Stepwise substitutions in a minibinder against an AraC family transcriptional regulator

The surface that the binder covers is a largely nonpolar patch, formed by helices and neighboring loops and edged by a few charged side chains and stretches of exposed backbone. It belongs to the target, an AraC family transcriptional regulator from Pseudomonadota, of which the sequence shown may be a single domain. The binder is a minibinder of 85 residues. Everything reported here, structures and outcomes alike, is computed from a model's view of the interface; nothing has been measured.

Target sequence: MSPLLRELIRAFGALPAEYDEQGPGGRLAAVLLDQVAAAPTLGLMLPLPQEPRLRQICEALEAEPDSREGLAAWSARLGCTERTLARLFRQHTGLNFRLWRQRLRLISALPLLEAGERVTDVAIACGYDSVSAFIASFREHFGATPGEFAGERGMGE
Starting binder sequence: SSLLKEIKDLLFGGDDDDDDDDDDKELLELFVEALQKYQDNGEKGPSSKRKVHKAISKYALDEVADFVSPKVYAKMKKAYYEVFQ

Modelled complex:
């Protein structure tokens, strides 16, 4: 959590319960909302686990980012409980499986966008059910839409 | 609510979390506080207050997914949606 966001939360907590939406309290709330929404994914880190069962899961997902297989399918294949895999996944990567897969899917989109693939096709290739869900998730994570990211290659390509 | 109290007990109920850092504990407290403050008076205050508490809770929920058990995370997620549905 950034120091700015931390201080905004403290300042918001000091507001009266019934602050004026059109006054300083409302403006503080608006800035806080902007900072939460803009909290950047500072450098995209995808922690890879060293544990063999988890590595097998991660390698399969890297090969097929659009895979819909969850920990339930993997628990049956690997002979352990979902809870055990989820706990191990968090312990060894620092991320839960859902967030890890989401990051993987978004990272996998970057080279496709740089290659000039259509945003619609990239969303499908990365396992999203809709283009709008992909765009929202991409913008939340990278701070720009997929179209803006692809457009940053510029007219000068 | 009883779900929020259950979550507080699971997160802070006397277990020694030697591998937690100050930022991890701060996120857990942030989640619980935002839900509690909304339940106490969020519906009667300015509309931006609900938006802020919802945003803070969601932010904290997504960040703690890395270090709470899946059972605890599922309860936190359930509480979030029960409060902000």
């Amino acid at each position: 959590m950034s120091p700015l966001l931390r201080e905004l939360i403290r300042a918001f907590g000091a507001l009266p319960a019934e602050y004026d939406e059109q006054g300083p309290g409302g403006r503080l709330a608006a800035v806080l909302l902007d900072q939460v929404a803009a909290a950047p994914t500072l450098g995209l880190m995808l922690p890879l686990p060293q544990e063999p069962r988890l590595r097998q899961i991660c390698e399969a997902l890297e090969a097929e980012p659009d895979s819909r297989e969850g920990l339930a399918a993997w628990s049956a294949r690997l002979g352990c409980t979902e809870r055990t895999l989820a706990r191990l996944f968090r312990q060894h990567t620092g991320l839960n499986f859902r967030l890890w897969r989401q990051r993987l899917r978004l990272i996998s989109a970057l080279p496709l966008l740089e290659a000039g693939e259509r945003v619609t096709d990239v969303a499908i290739a990365c396992g999203y059910d809709s283009v709008s869900a992909f765009i929202a998730s991409f913008r939340e994570h990278f701070g720009a839409t997929p179209g803006e990211f692809a457009g940053e290659r510029g007219m000068g390509e | 609510s009883s779900l929020l109290k259950e979550i507080k007990d699971l997160l802070f109920g006397g277990d020694d979390d030697d591998d937690d850092d100050d930022d991890d504990k701060e996120l857990l407290e942030l989640f619980v506080e935002a839900l509690q403050k909304y339940q106490d008076n969020g519906e009667k205050g300015p509309s931006s207050k609900r938006k802020v508490h919802k945003a803070i809770s969601k932010y904290a929920l997504d960040e703690v997914a890395d270090f709470v058990s899946p059972k605890v995370y599922a309860k936190m997620k359930k509480a979030y949606y029960e409060v902000f549905q």

On the target, the patch centers on Ile9, Phe12, Ala29, Leu32, Leu33 and Val36, with Met1 and Leu5 to one side and the loop from Ala17 to Glu21 to the other. The starting binder meets it mainly with helices 2 and 3. Each step below modifies the template, meaning the best design so far.

Step 1 combines A65W and V68D, and the modelled interface deteriorates badly, so the template stays. In the template, binder Ala65, on helix 3, only grazes target Asn96, and Val68, in a loop, has no lasting contact. The model finds no reliable placement for the variant. A bulky ring and a new negative charge may both be unwelcome here, but the pair cannot be separated.

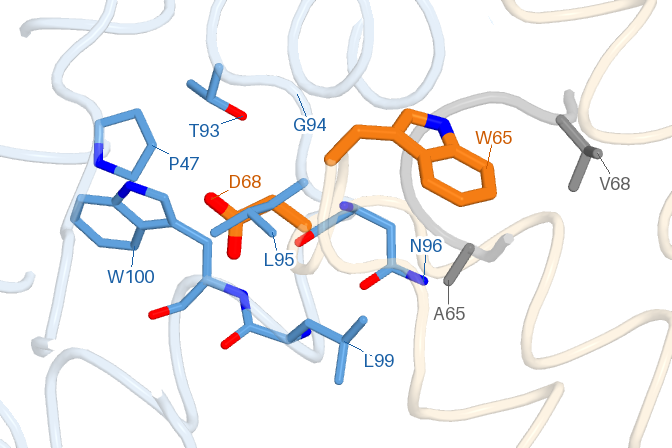
Binder substitutions A65W and V68D near target Asn96, Leu99 and Trp100, with the old side chains gray, the new ones orange and the target's residues blue. The close-ups each come from a single predicted structure, whose polar contacts are dashed; the text goes by what most predictions agree on, which may be fewer bonds.

Step 2 is P46R, which underperforms the template in silico and is dropped. Binder Pro46 sits in the loop before helix 3, against target Glu18, Tyr19 and Glu21. The arginine has no dependable modelled position. Its charge is opposite to that of the two glutamates, so the likelier problem is the loss of proline's compact, nonpolar packing.

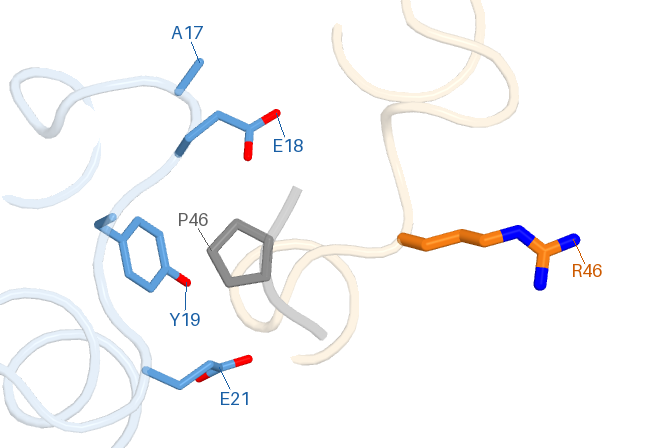
Binder substitution P46R beside target Ala17, Glu18, Tyr19 and Glu21.

Step 3 is K37I, and its predicted binding is level with the template's, so it is not carried forward. Binder Lys37, on helix 2, has no lasting contact with the target at this stage, and neither does the isoleucine. A side chain that touches nothing before or after would be expected to matter little.

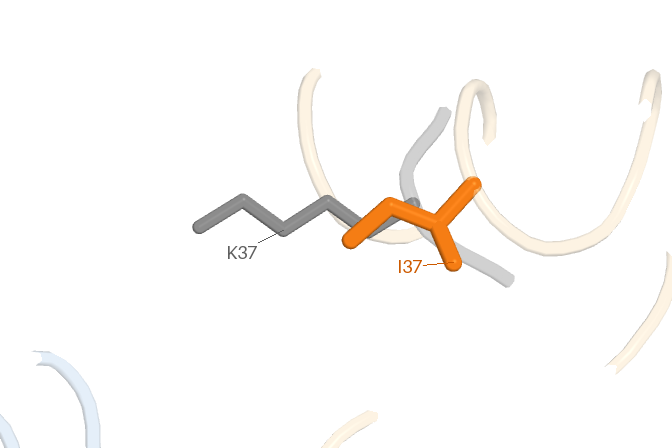
Binder substitution K37I, with no target residue close enough to be drawn.

Step 4 pairs L30F with Y73K. In silico the variant neither outperforms nor underperforms the template, which is kept. Binder Leu30, on helix 2, lies against target Met1 and Ile9; the phenylalanine keeps Ile9 but loses Met1. Lys73, on helix 4, gives up a faint touch on target Arg98. The binder also shifts, and its Asp23 now meets Met1. One nonpolar side chain replacing another at position 30 may explain the small effect.

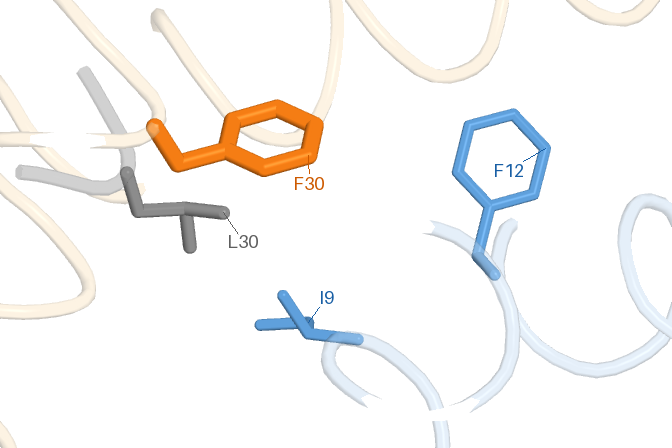
Binder substitution L30F beside target Ile9 and Phe12.

Step 5 joins V52T to A65G, and the variant is predicted to bind more weakly, leaving the template in place. Binder Val52, on helix 3, is buried against target Phe12, Ala29, Leu32 and Leu33, while Ala65 has only its slight contact with Asn96. Neither new residue is placed with confidence. Threonine's polar hydroxyl probably suits so nonpolar a pocket less well, though the glycine may contribute.

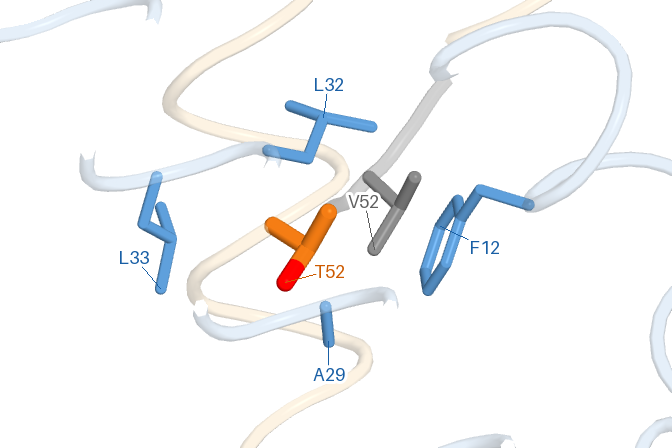
Binder substitution V52T among target Phe12, Ala29, Leu32 and Leu33.

Step 6 is E63R, and it outperforms the template in silico, becoming the new template. Binder Glu63, near the end of helix 3, has no lasting contact; the arginine's side chain hydrogen-bonds to the backbone of target Ala39 and Pro40. The binder shifts as well, and its Tyr59 adds packing against Val36 and Ala39. A long side chain able to hydrogen-bond appears to suit this exposed backbone.

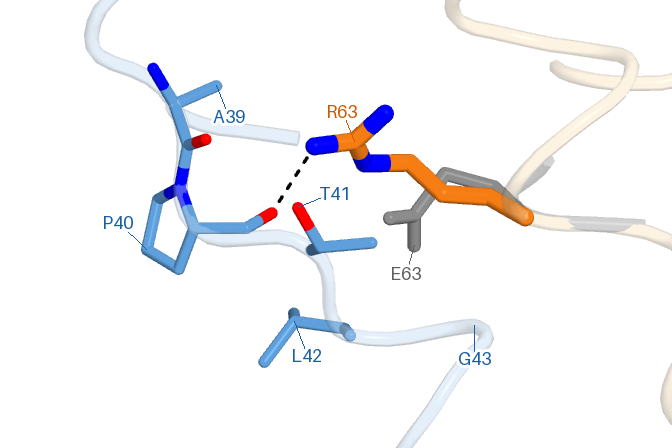
Binder substitution E63R beside target Ala39, Pro40 and Thr41.

Step 7 brings together P46K and Y59V, and the modelled interface deteriorates severely; the template is retained. Binder Pro46 packs against target Tyr19 and Glu21, and Tyr59, on helix 3, against Met1, Leu5, Val36 and Ala39. The model cannot place the variant convincingly. Valine is smaller than tyrosine and would probably cover less of that nonpolar surface, but the lysine changes a contact residue too, so the blame stays shared.

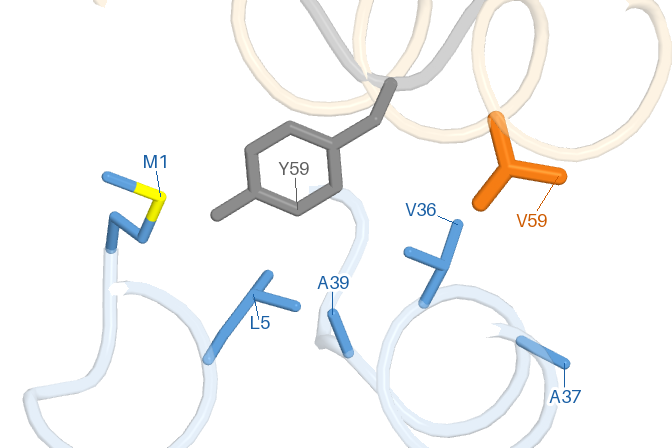
Binder substitution Y59V near target Met1, Leu5, Val36 and Ala39.

Step 8 couples D20W with P46V, and is expected to give a weaker binder than the template, which stands. Tryptophan 20, on helix 2, reaches nothing lasting, as was true of the aspartate. Valine 46 loses the proline's contacts with target Tyr19 and Glu21. As the binder shifts, its Glu26 exchanges a salt bridge with target Arg6 for one with Arg10, and Leu30 leaves Met1. The lost loop packing is a plausible cause, but not an isolated one.

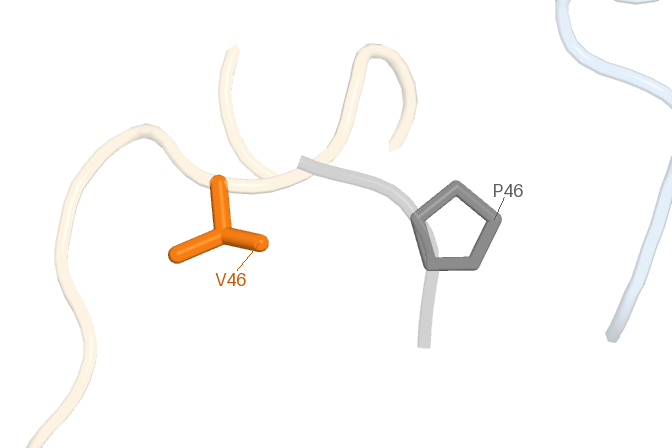
Binder substitution P46V, with no target residue close enough to be drawn.

Step 9 is L30N, which is predicted to bind more weakly than the template and is set aside. Binder Leu30 packs against target Met1 and Ile9; asparagine keeps neither contact. The binder moves, and Glu26 loses both its packing on Met1 and its salt bridge with Arg6. The likely reason is that a polar side chain is a poor partner for these two nonpolar residues.

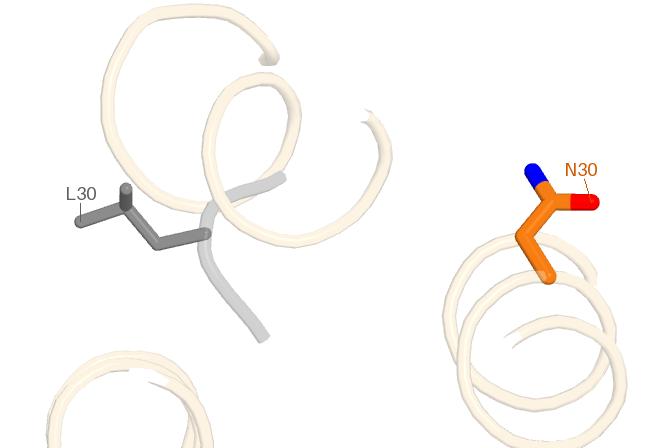
Binder substitution L30N, with no target residue close enough to be drawn.

Step 10 couples S47E with F67Y, and the modelled interface is essentially unchanged, so the template remains. Binder Ser47, at the start of helix 3, hydrogen-bonds to target Glu21 through both its backbone and its side chain. Glutamate keeps only the backbone bond, perhaps because its charge matches that of Glu21. Tyrosine 67 loses a faint contact with target Thr93 and Gly94, and the binder shifts somewhat.

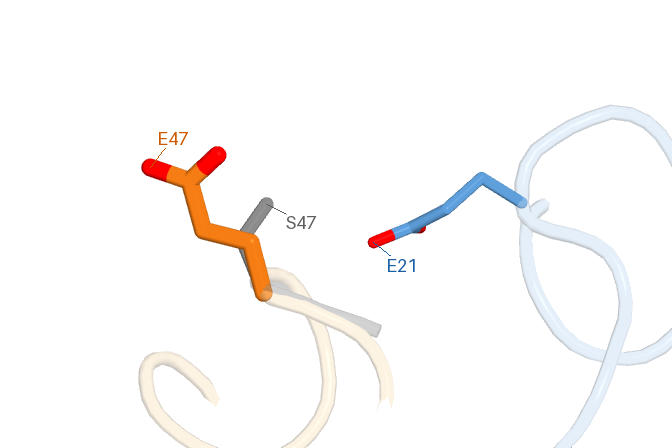
Binder substitution S47E beside target Glu21.

Step 11 joins D24K to K58R, and together they are expected to help: the variant becomes the new template. Lysine 24, on helix 2, contacts nothing lasting, like the aspartate before it. Arginine 58, on helix 3, forms a salt bridge with target Glu62, where the lysine had no lasting contact. With a shift of the binder, Arg63 also packs on target Leu44, Ala65 on Met45, and Lys71 pairs with Glu114. The new charge pairs may contribute, but the two substitutions are not tested apart.

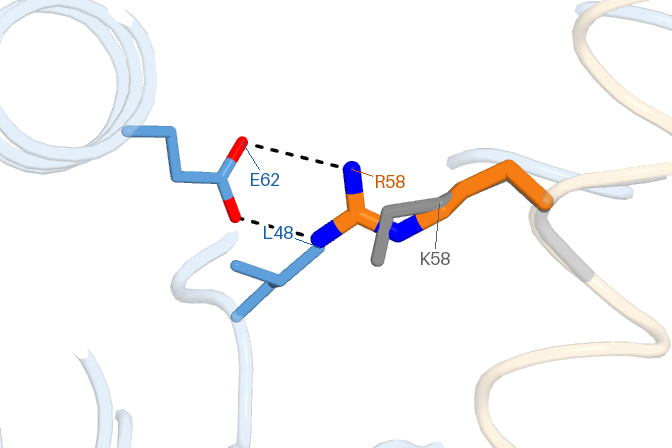
Binder substitution K58R beside target Leu48 and Glu62.

Step 12 combines S48E and R63L, and the variant is predicted to bind far more weakly, so the template holds. Binder Ser48 hydrogen-bonds to target Tyr19 and Glu21, while Arg63 bonds to the backbone of Pro40 and packs on Leu44. The variant has no trustworthy placement. Glutamate would bring like charge toward Glu21, and leucine's side chain cannot hydrogen-bond; either could hurt, and the step does not tell which.

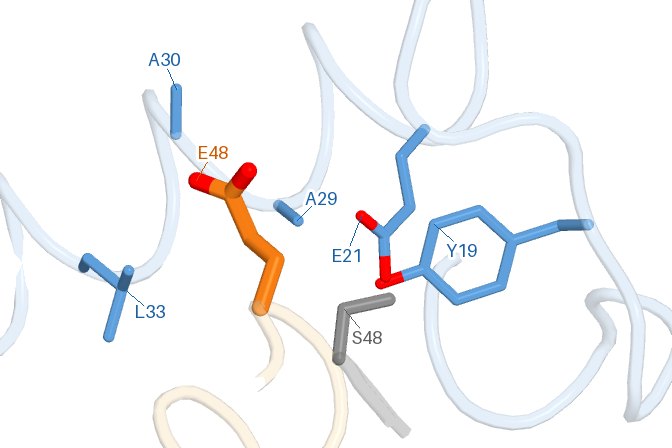
Binder substitution S48E near target Tyr19, Glu21 and Leu33.

Step 13 pairs E6D with K49Y, and the variant is predicted to bind more tightly, so it becomes the template. Position 6, on helix 1, has no lasting contact in either form. Binder Lys49, on helix 3, packs on target Phe12 and Tyr19 and hydrogen-bonds to the backbone of Ala17. Tyrosine gives up that bond but packs on Phe12, Ala17 and Tyr19, and the backbone bond to Tyr19 remains. Nearby, binder Asn41, Lys44 and His53 gain packing, while Ser47 and Ser48 lose backbone bonds to Glu21. An aromatic ring probably suits this aromatic neighborhood.

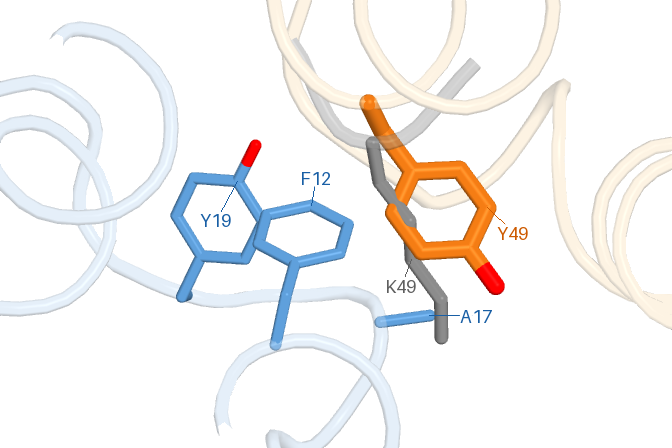
Binder substitution K49Y among target Phe12, Ala17 and Tyr19.

Step 14 joins K37Y to R63E, and the modelled interface deteriorates greatly; the template is kept. In this template the side chain of binder Lys37 does reach the target, hydrogen-bonding to the backbone of Gly13, and Arg63 still holds Pro40 and Leu44. Both replacements lose these contacts. Losing two anchoring side chains at once could account for the size of the drop, without showing how much each matters.

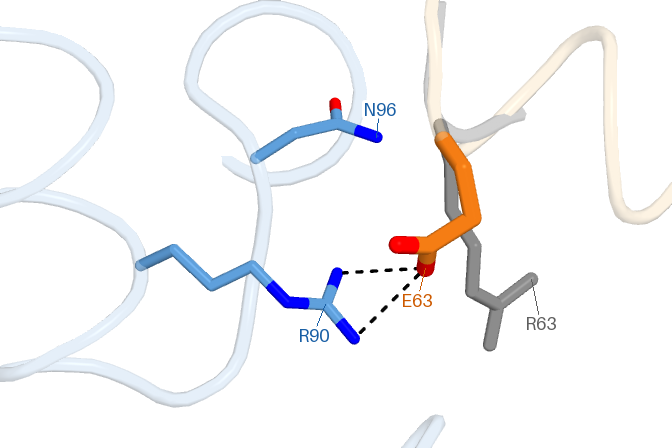
Binder substitution R63E near target Arg90 and Asn96.

Step 15 couples E26Q with K71F, and predicted binding is about equal to the template's, so nothing is carried forward. Binder Glu26 packs on target Met1 and forms a salt bridge with Arg6; the uncharged glutamine only brushes Arg6. Position 71, on helix 4, has no lasting contact with either residue. The lost salt bridge would suggest a penalty, and the contacts do not explain why none appears.

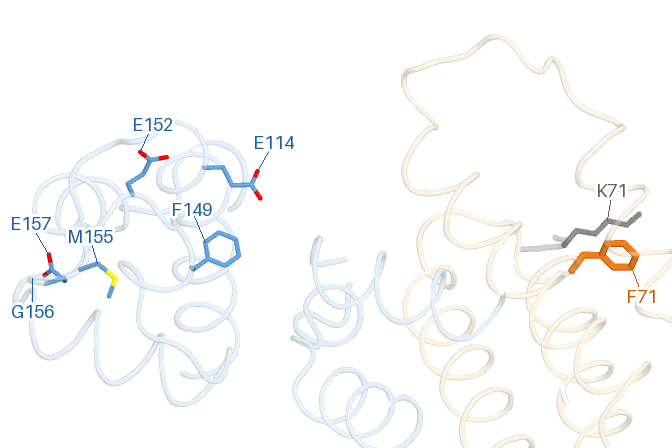
Binder substitution K71F near target Glu114, Phe149 and Glu152.

Step 16 pairs G45M with P46Y, and it underperforms the template in silico, which therefore stays. Binder Gly45 barely meets target Ala17, and Pro46 packs on Tyr19 and Glu21; neither new residue makes a lasting contact. Elsewhere, Ser48 gains a backbone bond to Glu21, and Lys71 gains bonds to Glu114 and the backbone of Phe149. These evidently do not compensate, perhaps because two larger side chains fit this tight loop poorly.

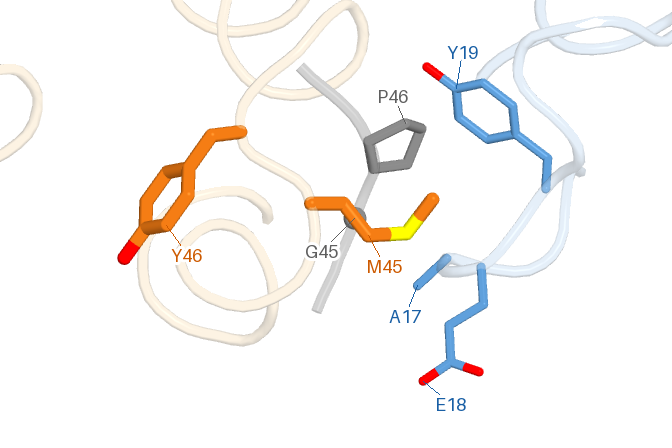
Binder substitutions G45M and P46Y near target Ala17, Glu18 and Tyr19.

The overall best is the design reached with E6D and K49Y, which also carries E63R, D24K and K58R. It is predicted to bind far more tightly than the starting binder.

Final binder sequence: SSLLKDIKDLLFGGDDDDDDDDDKKELLELFVEALQKYQDNGEKGPSSYRKVHKAISRYALDRVADFVSPKVYAKMKKAYYEVFQ

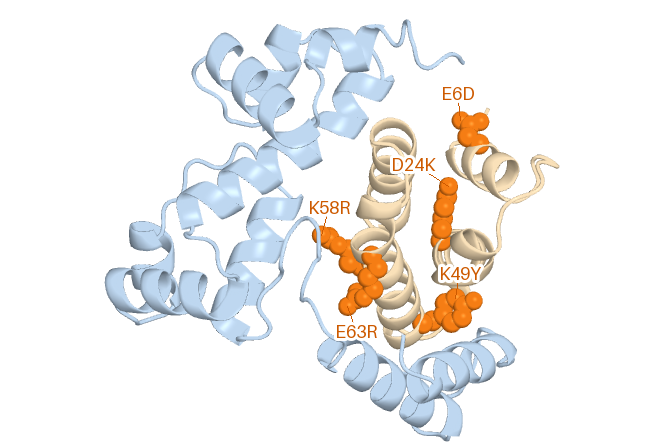
The whole final complex, with the target pale blue, the binder pale orange and the side chains that differ from the start shown as orange spheres.

The predictions favor a binder that meets this target with nonpolar side chains at its center and hydrogen-bonding ones at its edges. Position 30 favors a nonpolar residue against Met1 and Ile9: phenylalanine is tolerated, asparagine is not. Val52 and Tyr59 fill the nonpolar center, and the steps that replace them do worse, though always alongside another substitution. At position 49, tyrosine appears to suit Phe12 and Tyr19, with E6D as an untested partner. Proline is favored at position 46, since arginine alone hurts, and lysine, valine and tyrosine all appear in weaker variants. Arginine at 63 has the clearest support, as it helps by itself by reaching the backbone near Pro40. Ser48 probably matters for its bonds to Tyr19 and Glu21. What to avoid is polarity against the nonpolar center, and probably added negative charge beside Glu21 at position 48, although glutamate at 47 is tolerated. Bulk at position 65 is also doubtful, though it was tried only together with V68D.